Student: The target is a molybdate transport system regulatory protein from Humidesulfovibrio mexicanus, possibly one domain of it. Its sequence is: MTTRALPSGPDGSTTGPEKSPLHPTGFPSPTIRLHLWLESQGEVFFGIGRAQLLFCIKQHGSLRQAAKALGMGYRAAWGKLQRTEQALGLKLVESRGQRRDGVRLTPEGEELADTFQVWFEAVERCAEASANSLFPFKVARFSNPTT

The starting design is a 94-residue minibinder: MSLFDNPSGFDPFDPDYFSEDDEDTLESFLEVLDANADKFTPEQRRTLREAAEIDIEAGFKALFSLLILIDGGGSPEEIDAHFADVREYIRRNR

The two are predicted to dock like this:
Amino acid sequence: MTTRALPSGPDGSTTGPEKSPLHPTGFPSPTIRLHLWLESQGEVFFGIGRAQLLFCIKQHGSLRQAAKALGMGYRAAWGKLQRTEQALGLKLVESRGQRRDGVRLTPEGEELADTFQVWFEAVERCAEASANSLFPFKVARFSNPTT
Amino acid sequence: MSLFDNPSGFDPFDPDYFSEDDEDTLESFLEVLDANADKFTPEQRRTLREAAEIDIEAGFKALFSLLILIDGGGSPEEIDAHFADVREYIRRNR
């Protein structure tokens, strides 16, 4: 069951929205798009791009490979991470302790990326619930297509 | 599938999104190297520059790997071993 129960109450109250405006029932639900990021001193401090980069670093063990997988400039990816680290006074990425060029997330880097994802998804769910409560039509969350 | 599970970077309107349009050039490599010059000996700087002259991506890989290692408190032995790997790369690709 993908819809909530009908709003009619047994207490005799008239419930449910006013008659929908001009939107036909065959209209696909619009989707919500959200842009969330944090700023420090007027600059982007952390957002979806850096979160995705950290997850890809965890997956690839390499900043270069992670940036390439995301279609990001390697130098730009390094610079953005460095700025976040400087602002926090914390390391997000560290050497694997070998002489190789491998890297891994620090515990702080993993926590930051995970926390941002949890936050983003919580806000997205709130936006979806609020929109469906207020608009006379259904609204869906945005999701990437699956192939 | 969430944006976090499939990070294609397909939302160009997000201000934390960025593209591959940044150029990796010898000039930009030297800017990063010069900004961190106090972390390397003159010989080490020549080695890093030489790697970048062969292949700019190899140069950035070596430079960023060493900066991450040094900033993370890597031992002199670990740093020397990394430079040995860079010199071997140069020798094979010269």

Where is the site?

Tutor: It spreads over target helices, strands and loops, including I48, Y74, W78 and R99. All structures and binding outcomes here are computer predictions, not measurements. Each candidate mutates the parent, meaning the best binder so far.

Student: How would I68V/D85L change the interaction?

Tutor: It is predicted to weaken it. In the parent, I68 on helix 3 rests against target E94, S95 and V103, while D85 grazes target R99. Valine may underfill that patch, but the candidate has no reliable pose to inspect.

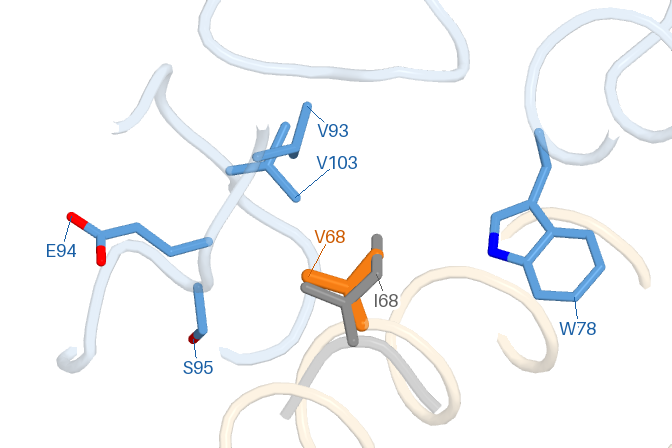
I68V beside target V93, E94, S95 and V103, with the old side chain gray, the new orange and target residues blue. Throughout, dashed lines are the polar contacts of just the one model drawn; the description keeps to bonds found in a majority of the models.

Student: Does P7A/F10L weaken binding?

Tutor: No, predicted binding looks unaffected. Loop residue P7 touches target L70, whereas alanine just brushes target Q52. F10L loses a faint contact with target R33. These contacts seem dispensable, and the parent stays.

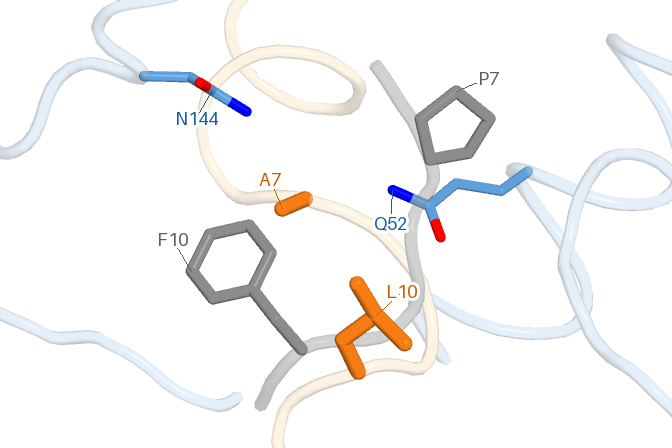
P7A/F10L near target Q52 and N144, with the old binder overlaid on the new pose.

Student: What is the expected effect of I68R/D71E?

Tutor: It is expected to diminish binding. A long, charged arginine replaces the packed isoleucine, and the acid paired with target K91 lengthens. No trustworthy pose emerges, so either could be responsible.

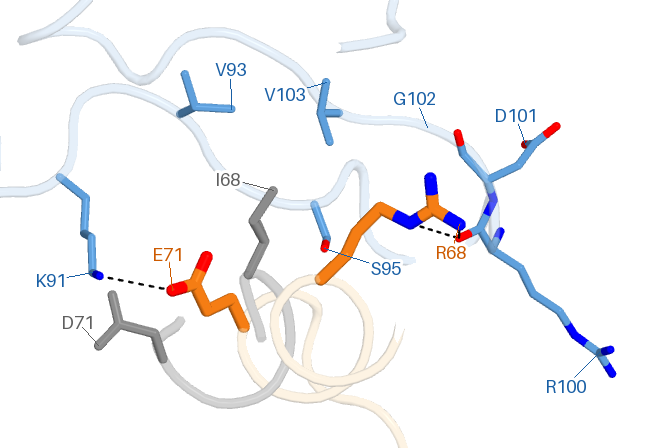
I68R/D71E near target K91, S95 and V103.

Student: How would K61Q/A81R change the interaction?

Tutor: It likely wouldn't, by prediction, so the parent stands. Glutamine gives up K61's salt bridge to target D101 but touches both D101 and Y74, while binder R81 only skims target G97. That bridge may be worth little.

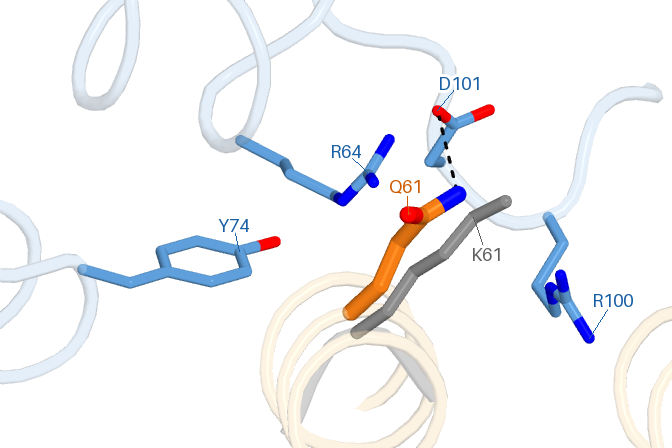
K61Q near target Y74 and D101.

Student: Does E23Q/V32T weaken binding?

Tutor: Yes, in the prediction it does. Binder E23 has no lasting contact, but V32 on helix 1 lies against target R75 and W78. Threonine's hydroxyl may suit that packing poorly, though the pose is too uncertain to tell.

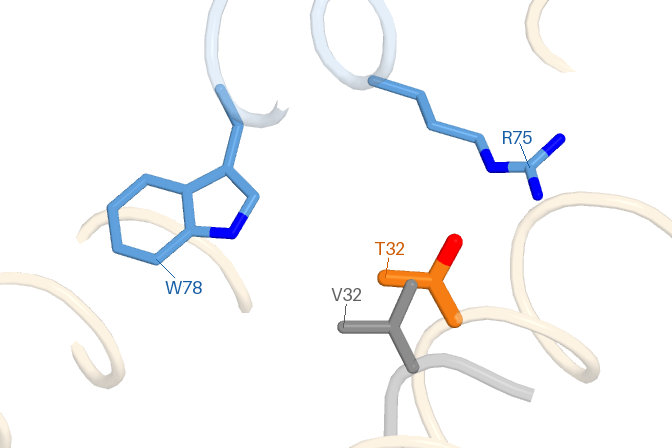
V32T beside target R75 and W78.

Student: What should I expect from F4L/F60L?

Tutor: Essentially no effect on predicted binding, so it isn't adopted. Binder F4 nestles among target I48, A51, F55, F116, Q117 and F120; leucine reaches only F55. Binder L60 keeps target Y74 but loses R75. The pose shifts and binder D16 gains a salt bridge to target K80, which may compensate.

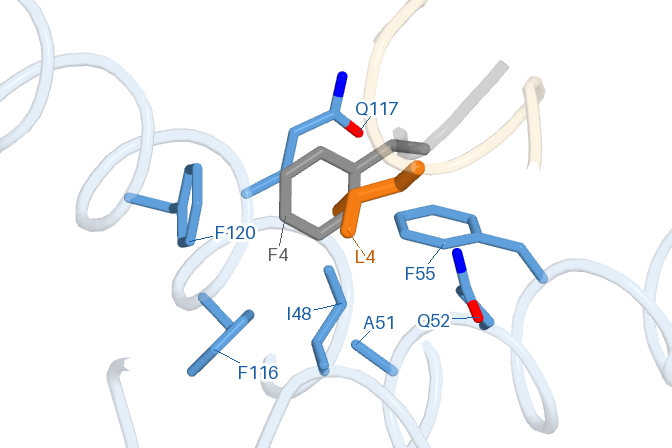
F4L among target I48, F55, F116 and F120.

Student: How would F18A/A58E change the interaction?

Tutor: It is predicted to strengthen it, and this becomes the parent. Alanine sheds most of F18's packing against target M72 and K80, while position 58, previously unengaged, forms a salt bridge with target R100. Binder Y17 also settles against target I48 and G49. The charge pair, the loop's new contacts or both may help.

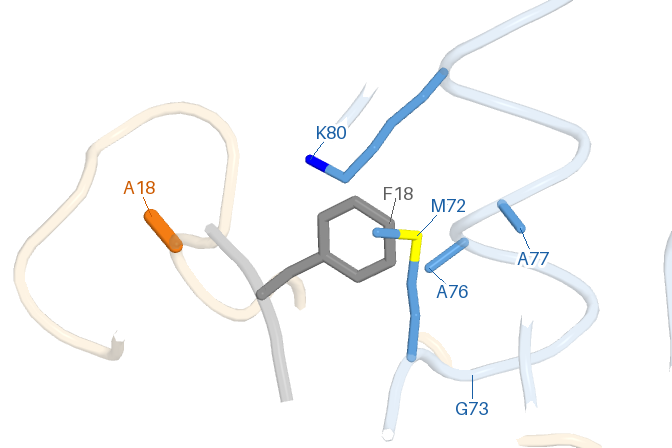
F18A near target M72 and K80.

Student: Does S8Y/K61D weaken binding?

Tutor: No, it greatly strengthens predicted binding, and both mutations carry forward. Y8 reaches target F142, where serine had no stable partner. Binder K61 touched target D101 but sat near the like-charged R100; aspartate instead hydrogen-bonds to target Y74 and pairs with R99. Binder E58 switches from target R100 to R64. An acid plausibly suits these arginines, though the new aromatic contact may share the credit.

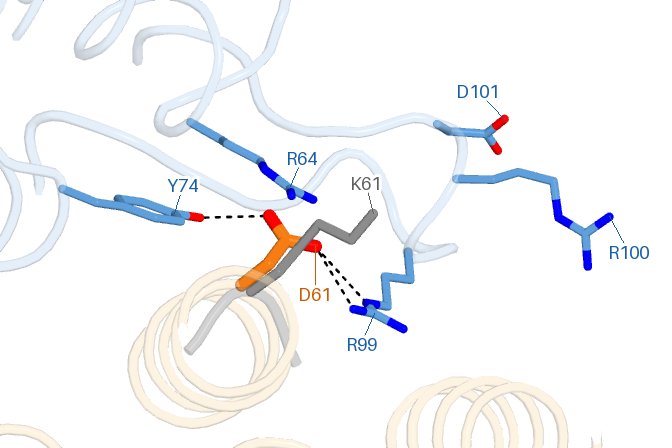
K61D among target R64, Y74, R99, R100 and D101.

Student: What is the expected effect of D16E/F64V?

Tutor: Binding is expected to diminish. Binder D16 hydrogen-bonds to the target backbone at G47, G49 and R50; of these, glutamate keeps only the R50 bond, along with its salt bridge there. On helix 3, valine retains F64's contacts with target Y74 and W78 but loses R75. The acid may be too long, the valine too small, or both.

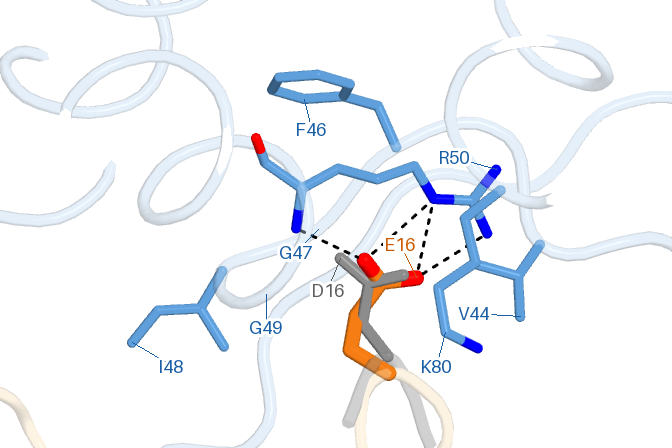
D16E beside target G47, G49 and R50.

Student: How would F13N/F60L change the interaction?

Tutor: It would strengthen it in the model, giving a new parent. Position 13 grazes target H35 either way, L60 again holds target Y74 without R75, and binder D22 picks up that arginine. These contacts don't clearly explain the gain, and F60L earlier brought none alongside F4L.

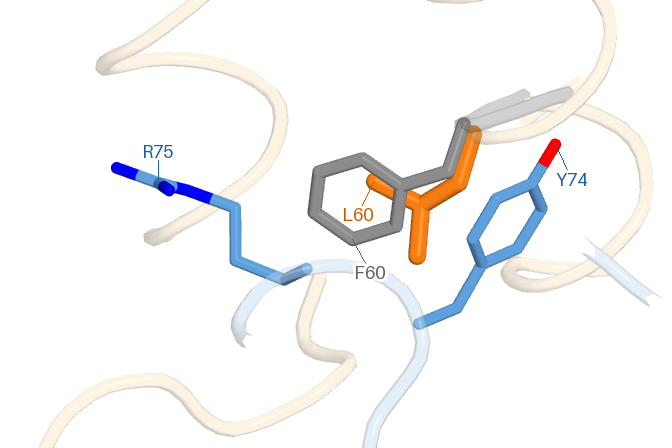
F60L beside target Y74 and R75.

Student: Does E58A/D61K weaken binding?

Tutor: Yes, predicted binding falls sharply. Alanine loses E58's salt bridges to target R64 and R99. Lysine pairs with target D101 but forfeits D61's bonds to target Y74 and R99. This suggests the two acids together matter far more than a bridge to D101.

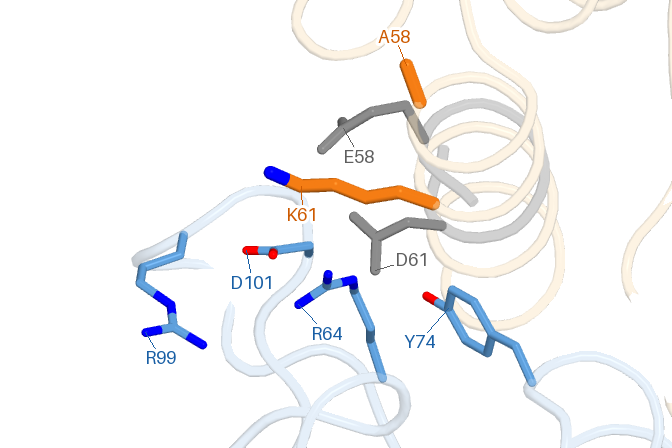
E58A/D61K among target R64, Y74, R99 and D101.

Student: What effect is expected from S2A/D11E?

Tutor: Binding is expected to stay about level, so the parent remains. A2 loses a backbone hydrogen bond to target S143. E11 keeps the salt bridge to target R33 and still touches H35, without the hydrogen bond. Neither lost bond appears essential.

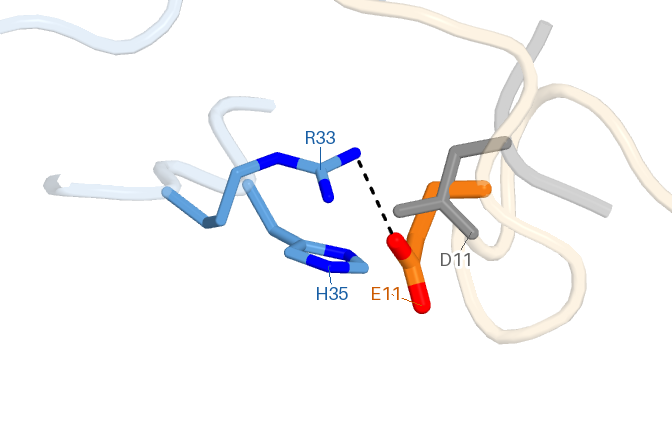
D11E beside target R33 and H35.

Student: How would D61E/L67M change the interaction?

Tutor: It is predicted to weaken it. Methionine leans on target W78 as leucine does. E61 keeps the hydrogen bond to target Y74 but loses the R99 salt bridge and R64 contact. Since the charge is unchanged, length may matter here, although methionine could contribute.

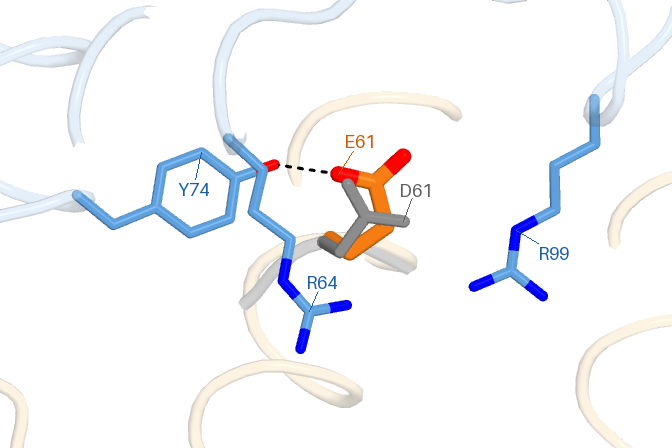
D61E among target R64, Y74 and R99.

Student: Does D71E/H82E weaken binding?

Tutor: Yes, the model says it does. E71 turns a faint contact with target K91 into a salt bridge, but approaches the negative target E85. On helix 4, E82 keeps histidine's hydrogen bond to the target backbone at R99 and loses the one at G97. Repulsion or that loss may outweigh the gains.

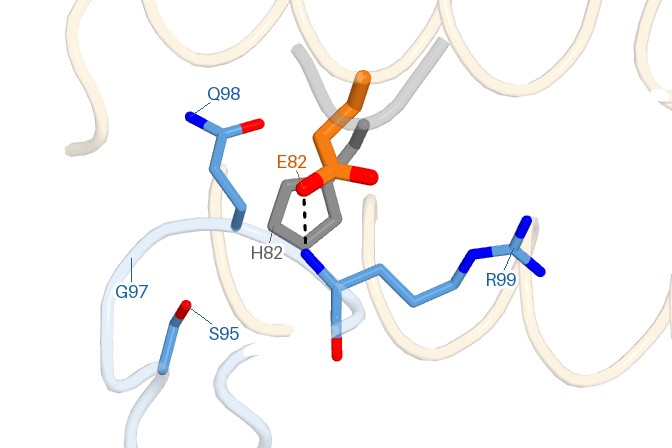
H82E beside target G97, Q98 and R99.

Student: What is the expected effect of L3F/D61K?

Tutor: It is expected to diminish binding. F3 keeps target I48 and trades F142 for Q117 and F120. Lysine again abandons target R64, Y74 and R99 for D101. That seems the likelier cause, given the earlier candidates, but it isn't isolated.

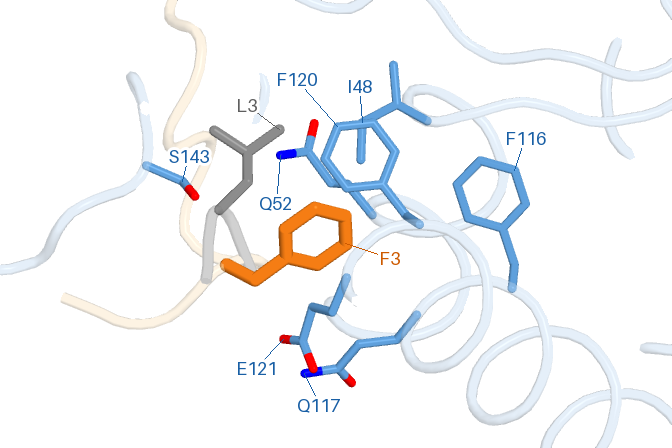
L3F near target I48, Q117 and F120.

Student: How would N13D/Y17M change the interaction?

Tutor: Predicted binding would hardly change. Position 13 still only brushes target H35. Methionine exchanges tyrosine's contacts with target L70 and M72, including a hydrogen bond to L70's backbone, for packing against target I48, perhaps an even trade.

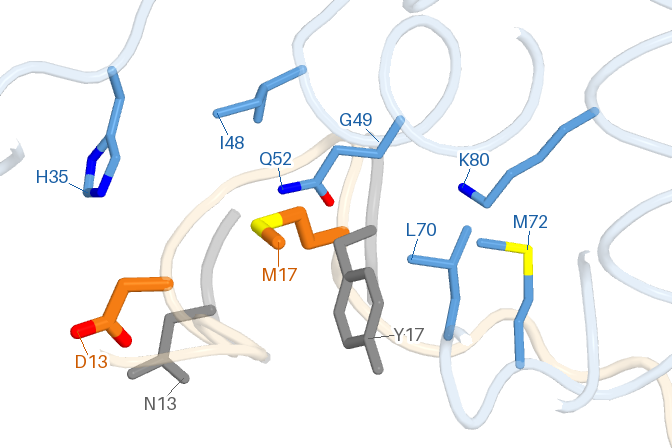
N13D/Y17M near target H35, I48, L70 and M72.

Student: Which design is best overall?

Tutor: The one carrying S8Y/F13N/F18A/A58E/F60L/K61D, with a confidently modelled interface and far better predicted binding than the start: MSLFDNPYGFDPNDPDYASEDDEDTLESFLEVLDANADKFTPEQRRTLREAAEIDIEEGLDALFSLLILIDGGGSPEEIDAHFADVREYIRRNR

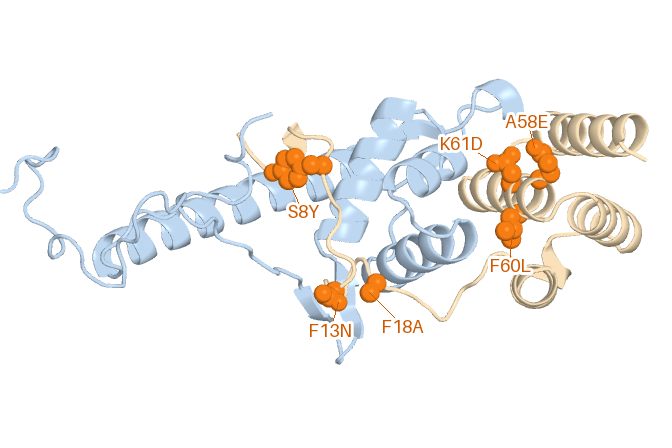
The whole final complex, target pale blue and binder pale orange, with side chains that differ from the start as orange spheres.

Student: What does this target want from a binder?

Tutor: The predictions favor acids on helix 3, glutamate at 58 and aspartate at 61, facing target R64, Y74 and R99. They also favor a short aspartate at 16 against the target backbone from G47 to R50, and histidine at 82 by target G97.

Hydrophobic packing supplies much of the rest: binder V32, L60, F64 and L67 around target Y74, R75 and W78, and binder I68 against the target strands. Binder Y8 meets target F142, and binder F4 fills a largely hydrophobic patch, though leucine there is tolerated in one candidate.

Candidates fare worse when they restore lysine at 61, lengthen the acids at 16, 61 or 71, make 32 polar, shrink 64 or replace I68. Because the mutations come in pairs, each single-position preference remains an inference.